# Designing a minibinder against CtsR

The target is the transcriptional regulator CtsR from Eubacteriales.

Target sequence: MPSLVDFIEEYIKQMLQKSEVVLIRRNELAEKFDCVPSQINYVLSTRFTIDRGYVVESRRGGGGYIKILKLNAKEKDKLLEILYKTVGNEISLAGALGLVERLFDDELITFREASMIDNVIRRVTGHDKSRKGDMFRAEILKSMLMALLKGG

Starting binder sequence: MELTEKEVVEALIEALDDPEKMEELFKEFEKSDDPDIRNLVRQLAFLYRNLTKNGYKDVLTNVFEVIKEQVQ

Backbone model:
Amino acid sequence: MPSLVDFIEEYIKQMLQKSEVVLIRRNELAEKFDCVPSQINYVLSTRFTIDRGYVVESRRGGGGYIKILKLNAKEKDKLLEILYKTVGNEISLAGALGLVERLFDDELITFREASMIDNVIRRVTGHDKSRKGDMFRAEILKSMLMALLKGG
Amino acid sequence: MELTEKEVVEALIEALDDPEKMEELFKEFEKSDDPDIRNLVRQLAFLYRNLTKNGYKDVLTNVFEVIKEQVQ
Repeated sequence: MPSLVDFIEEYIKQMLQKSEVVLIRRNELAEKFDCVPSQINYVLSTRFTIDRGYVVESRRGGGGYIKILKLNAKEKDKLLEILYKTVGNEISLAGALGLVERLFDDELITFREASMIDNVIRRVTGHDKSRKGDMFRAEILKSMLMALLKGG
Repeated sequence: MELTEKEVVEALIEALDDPEKMEELFKEFEKSDDPDIRNLVRQLAFLYRNLTKNGYKDVLTNVFEVIKEQVQ
């Protein structure tokens, strides 16, 4: 028997077949499926991930709604290209951690993914502020981001 | 018998000095019925290969140890 999570997922996928972008309030979804908003968050975090080809944005202060879009292969490659250029061949500790925070805040990576990258960057590369350290940090960060975006 | 994420990473750490064993373990764990294990191993395999290719093999133990602490 299909679960509530499966029904919510299918509903959102059907909307995405009709439109490149789904824009809907979390409370409206919860009301439609007679569930709590945390169940909607669960569906978004587990079924609509970047490795499955989705981007989910939640805007603070701007009305409290969710924006979901499906990446095609071209959009995924473009995001990766932007990230590679942003990281570059060298990146400072502050620059790397700031990028990870931005990706999390924009909901391009999950909290678990952000925490993992943050901890590796801090603990493995954080004490080395030389140019070689910055180059190593850039390589670690690019490798981890690539693994997340290509892991689908 | 299913391994936890932590046990998978431990096995990979123990094999880090043996590239043939590393690749064998990647292939084995990528067949896991647990999607969390499959995703983790795919990510670790990519990281291992990329860091090795770029001359950073000597720090893989430290990287994998930190990751081990973050998984279940």

All structures and binding effects described here are computed predictions, not laboratory measurements.

## N62F

The starting design is the first parent, the design that a variant is built from and compared with. Its N62, in helix 4, only grazes target V124. What happens with phenylalanine there?

Result: N62F is predicted to diminish binding, so the parent stays. The ring lies against target R123 and V124, yet the added contact brings no benefit. This peripheral position may suit a polar side chain better.

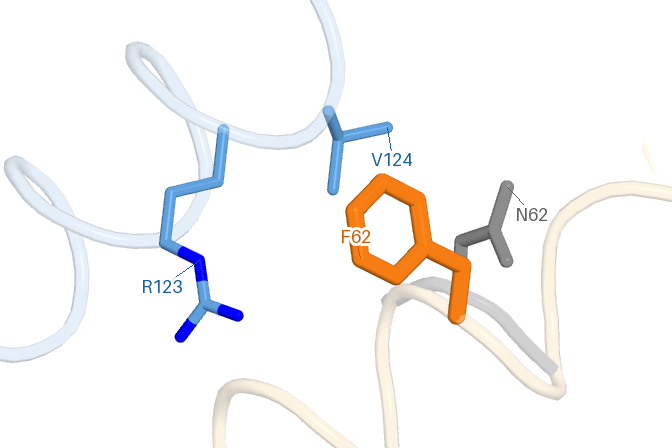
N62F beside target R123 and V124, with the old side chain gray, the new one orange and target residues blue. Only one of the repeated predictions is pictured each time, with dashes for its possible hydrogen bonds; the description keeps to bonds found in a majority of the models.

## N50L

Binder N50, in helix 3, forms a hydrogen bond with target S143. How does leucine, similar in size but nonpolar, compare?

Result: The variant is expected to be a far weaker binder and is set aside. No reliable bound arrangement emerges, so its contacts cannot be read. Leucine's side chain cannot form hydrogen bonds, which suggests that the link to S143 matters.

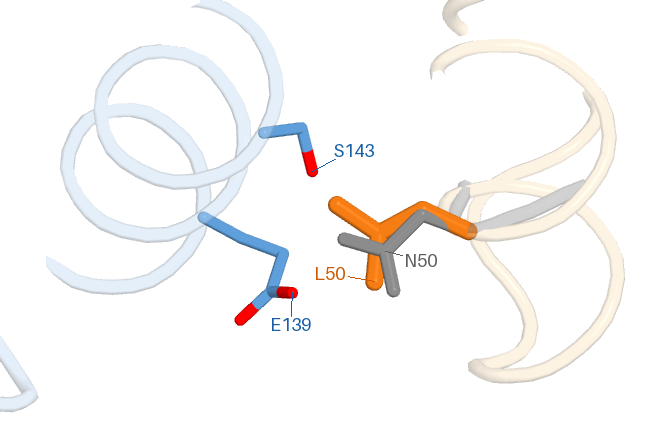
N50L near target E139 and S143, with the variant laid onto the earlier design's pose.

## V59P

In helix 4, binder V59 rests against target F136. What does proline, with its constrained backbone, do here?

Result: This change is predicted to boost binding, and the variant becomes the parent. P59 still touches F136. Elsewhere, binder L51 gains contact with target F136 and E139, while binder V63 loses target V120. The benefit may come from a small repositioning of the helices, since position 59 itself gains no partner.

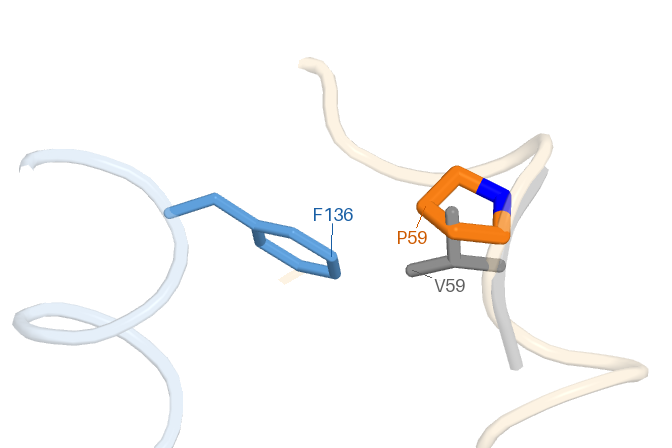
V59P next to target F136.

## L47F

Binder L47, in helix 3, sits against target M144. What follows when an aromatic ring takes its place?

Result: L47F is predicted to diminish binding sharply, and leucine stays. F47 reaches target I140, S143 and M144, but binder L51 loses target F136 and E139, and binder N54 also loses E139. The bulkier ring probably pushes the neighboring stretch of helix out of position.

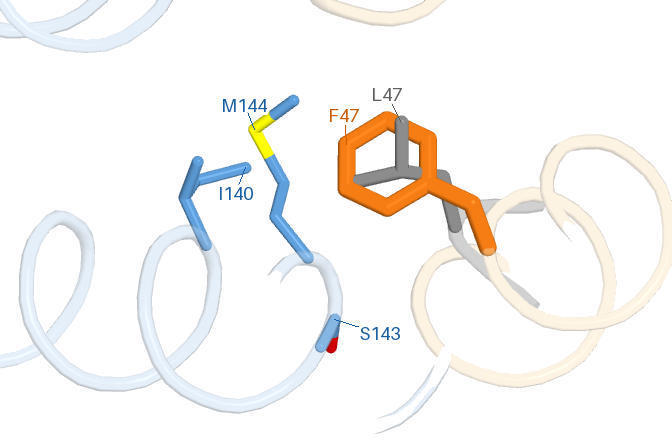
L47F with target I140, S143 and M144.

## F46E

Binder F46, also in helix 3, covers target M146 and A147. What is the effect of trading its ring for negatively charged glutamate?

Result: A stronger binder is expected, so F46E joins V59P in the parent. E46 lies against target S143 and M146. Binder V66 gains target V124, while binder N54 loses contact with target E139. The site may be exposed enough to favor a charged tip, with the glutamate's carbon chain supplying the packing. Target K150 is nearby, but no salt bridge to it is seen.

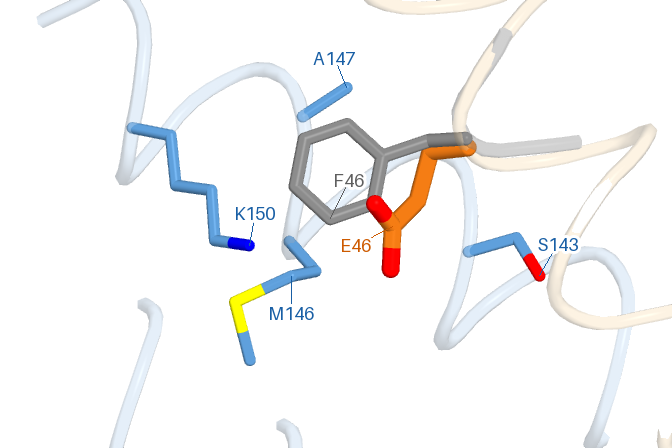
F46E among target S143, M146, A147 and K150.

## L51F

Binder L51, in helix 3, now touches target F136, E139 and I140. How does phenylalanine fare on this patch?

Result: The change is predicted to diminish binding greatly and is not kept. F51 touches the same residues, so the contacts do not explain the loss. The space may fit leucine's shape better than a flat ring.

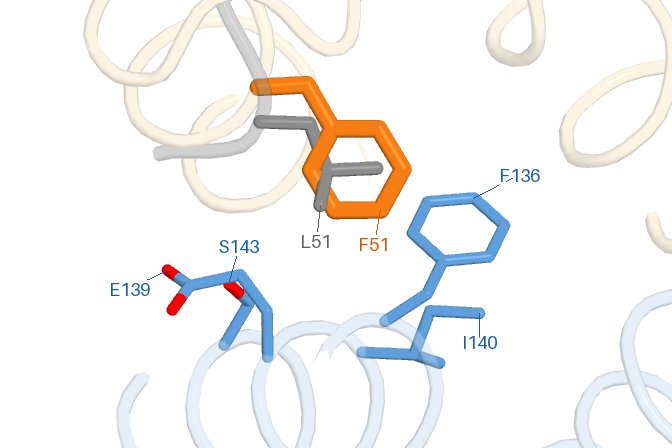
L51F with target F136, E139, I140 and S143.

## L47Y

In the current parent, binder L47 meets target I140, S143 and M144. What about tyrosine, a ring with a hydroxyl group?

Result: L47Y is expected to be a weaker binder, leaving the parent as it is. Y47 keeps S143 and M144 but trades I140 for target A147. Binder R42 gains a hydrogen bond to the A147 backbone, and binder N62 settles against target V124. However, binder D36 loses its salt bridge to target R112, binder E46 loses S143, and binder L51 loses target F136. As with phenylalanine, the ring seems to disturb its neighbors.

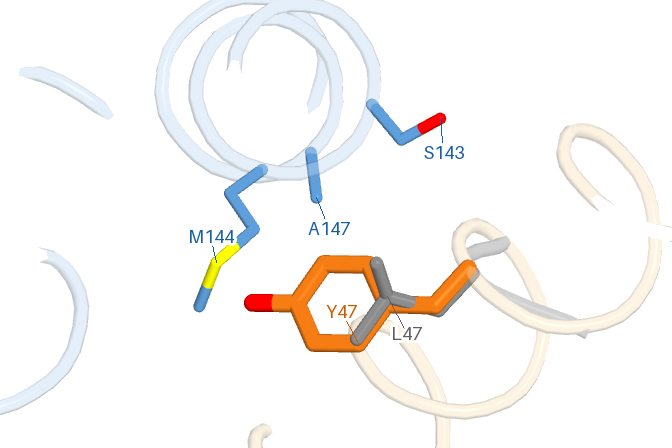
L47Y with target S143, M144 and A147, the old binder laid onto the new pose.

## V63I

Binder V63, in helix 4, contacts target V124. Isoleucine is one carbon larger. Does that make a difference?

Result: Predicted binding is essentially unchanged, and the parent keeps valine. I63 adds target F136 and I140 while retaining V124, but binder V66 loses V124. The gain and loss may offset each other.

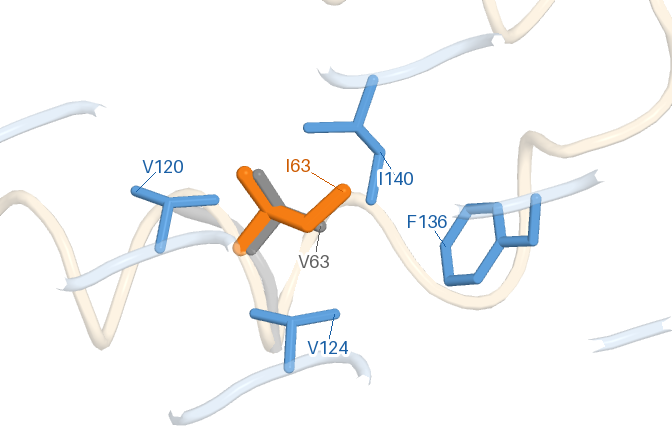
V63I among target V120, V124, F136 and I140.

## P35E

Binder P35, in helix 3, has no lasting contact with the target. What does glutamate do there?

Result: The variant is expected to bind about as well as the parent and is not carried forward. E35 finds no steady partner either, although binder Q43 gains a hydrogen bond to the backbone of target M144. Position 35 probably contributes little to the interface.

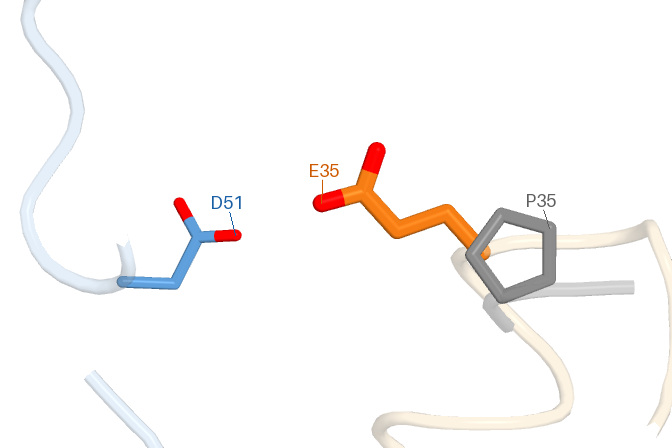
P35E, shown with target D51.

## Q43M

Binder Q43, in helix 3, leans on target A147. How does flexible, nonpolar methionine compare?

Result: No real change in binding is predicted, so glutamine stays. M43 spreads across target M116, M144, A147 and L148. These nonpolar partners suit methionine chemically, and the contacts do not reveal why the broader coverage brings no advantage.

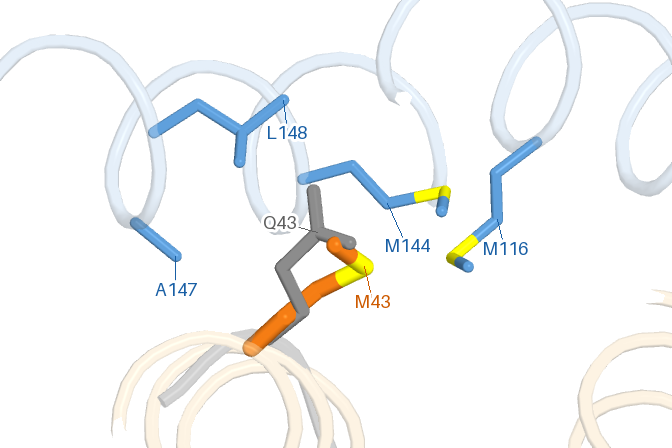
Q43M with target M116, M144, A147 and L148.

## N62L

Binder N62 still only brushes target V124. What happens with leucine, which is nonpolar but smaller than phenylalanine?

Result: A much weaker binder is expected, and the change is dropped. L62 makes fuller contact with V124, which does not account for the loss. Both nonpolar replacements fare worse than asparagine, supporting the inference that this position prefers a polar residue.

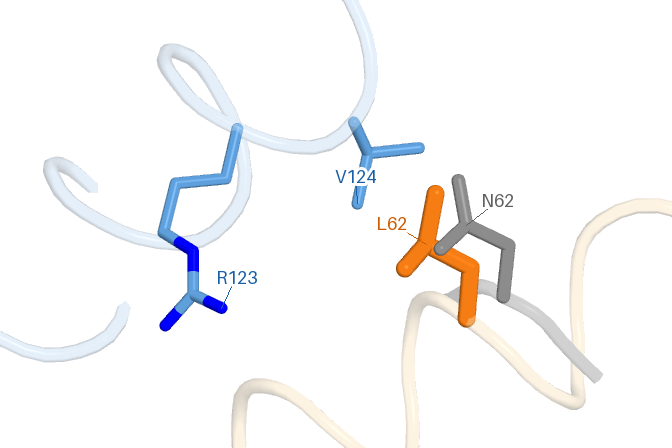
N62L beside target R123 and V124.

## E5F

Binder E5, in helix 1, forms a salt bridge with target R112. What comes of putting phenylalanine opposite that arginine?

Result: E5F is predicted to diminish binding severely, so glutamate remains. F5 holds no steady target contact, and the salt bridge from binder D36 to R112 disappears too. Binder E46 and L47 lose target S143 and I140, respectively, although binder N54 regains target E139. The acidic pairing with R112 likely helps position the whole binder.

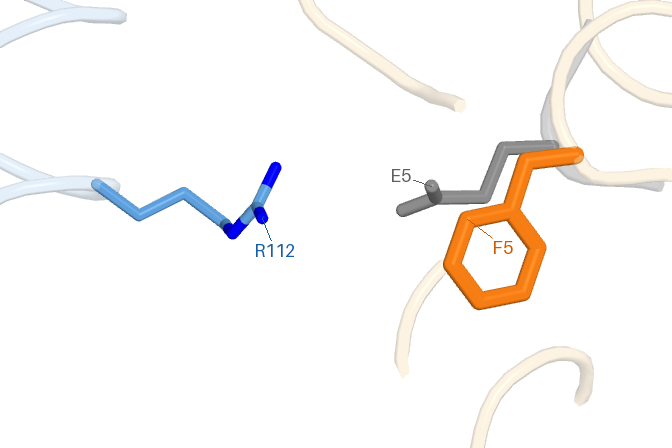
E5F near target R112.

## E5Q/Q43I/L47Y

In the parent, E5 pairs with target R112, Q43 touches target A147, and L47 meets target I140, S143 and M144. What happens when they become glutamine, isoleucine and tyrosine together?

Result: The combination is expected to be a far weaker binder and is set aside. Q5 only skims R112, I43 keeps A147, and Y47 keeps S143 and M144 without I140. Binder D36 loses its bridge to R112, and binder E46 loses S143 and target M146. L47Y alone carries a smaller predicted penalty. Removing the charge at position 5 plausibly adds to it, but that effect cannot be separated from Q43I.

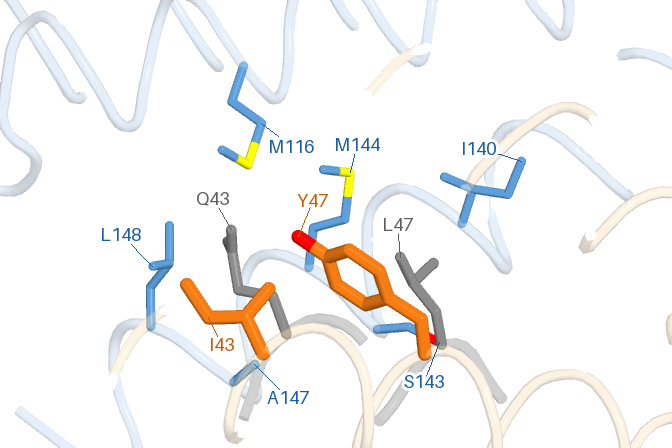
L47Y and Q43I with target M116, I140, S143, M144, A147 and L148.

## E46L

Binder E46 lies along target S143 and M146. How does leucine, nonpolar without being aromatic, do in its place?

Result: This change is predicted to diminish binding, and E46 is retained. L46 touches target A147 instead. Binder D36 loses its bridge to target R112, and binder V66 loses target V124. Glutamate outperforms both leucine and phenylalanine, so its charge or polarity probably suits this site.

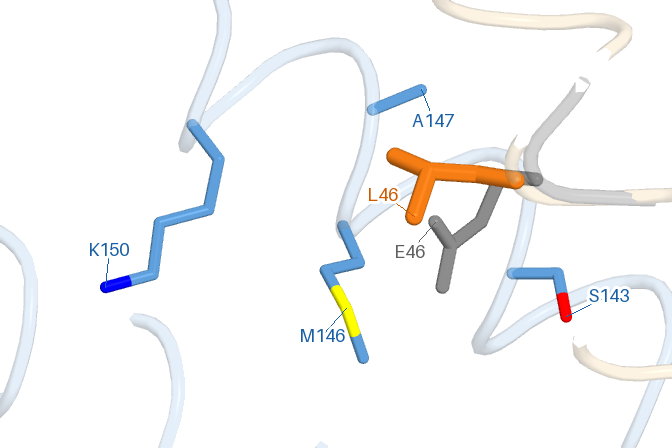
E46L among target S143, M146, A147 and K150.

## L51M

Binder L51 rests on target F136, E139 and I140. What does unbranched methionine make of the same space?

Result: L51M is expected to be a much weaker binder, so leucine stays. M51 keeps only I140. Binder V63 gains target V120, but binder D36, Q43 and E46 lose their links to target R112, A147 and S143, respectively. Together with L51F, this suggests that the site needs leucine's branched shape as well as its nonpolar character.

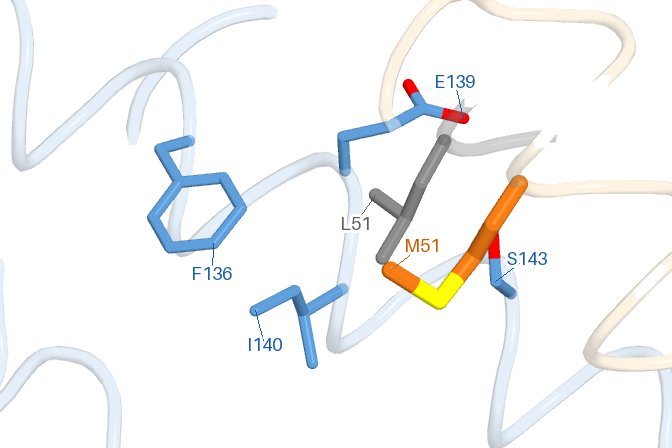
L51M with target F136, E139, I140 and S143.

## P59Q/V63I/I67M

Along binder helix 4, P59 touches target F136, V63 touches target V124, and I67 touches target M116 and V120. What is the joint effect of glutamine, isoleucine and methionine at these positions?

Result: Together the changes are predicted to boost binding, and the variant becomes the parent. Q59 keeps F136, I63 adds F136 and target I140, and M67 extends its reach to target M144. Binder D36 also nestles against target R112, while binder L51 loses I140 and binder V66 loses V124. Fuller packing of the nonpolar surface may explain the gain. No single change can take the credit, and V63I alone makes little predicted difference.

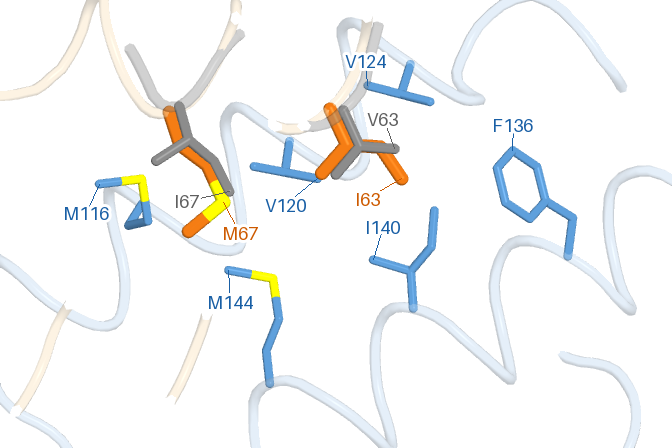
V63I and I67M with target M116, V120, V124, F136, I140 and M144.

## The resulting design

The best design differs from the start by F46E/V59Q/V63I/I67M. It is expected to be a far stronger binder, and its interface is predicted with confidence.

Final binder sequence: MELTEKEVVEALIEALDDPEKMEELFKEFEKSDDPDIRNLVRQLAELYRNLTKNGYKDQLTNIFEVMKEQVQ

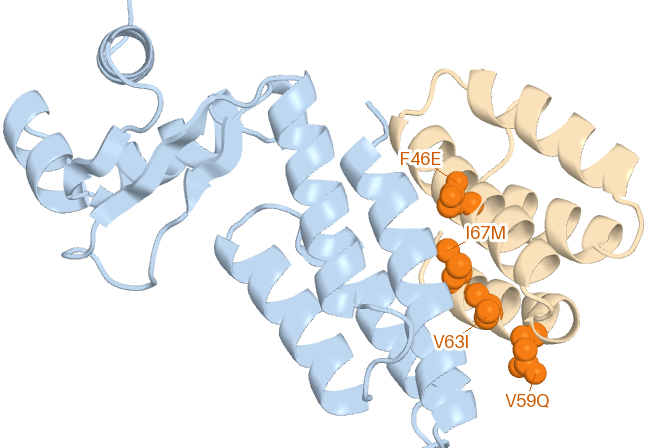
The whole final complex, with the target pale blue, the binder pale orange and side chains that differ from the start as orange spheres.

## What CtsR wants from a binder

The predictions favor a nonaromatic, nonpolar core on binder helices 3 and 4. Leucine is preferred at 47, against target I140, S143 and M144, and at 51, against target F136 and E139. Binder I63, V66 and M67 cover the adjoining target surface, including M116, V120 and V124. The support for I63 and M67 comes as a package with Q59, which lies beside binder Y56 on target F136.

Around that core, the predictions favor polar and charged residues. Binder E5 and D36 supply negative charge to target R112, and binder N50 forms hydrogen bonds with target E139 and S143. Glutamate is preferred at 46 and asparagine at 62, while 35 and 43 tolerate the single changes tried. Further links run from binder N39, N54, E69 and Q70 to target E113, E139, R123 and N119, respectively, though these binder positions are untested.

The predictions argue against rings at 47 or 51, methionine at 51, and nonpolar replacements at 5, 46, 50 or 62. They also give little reward for extra contact alone, especially when it displaces the contacts of neighboring residues.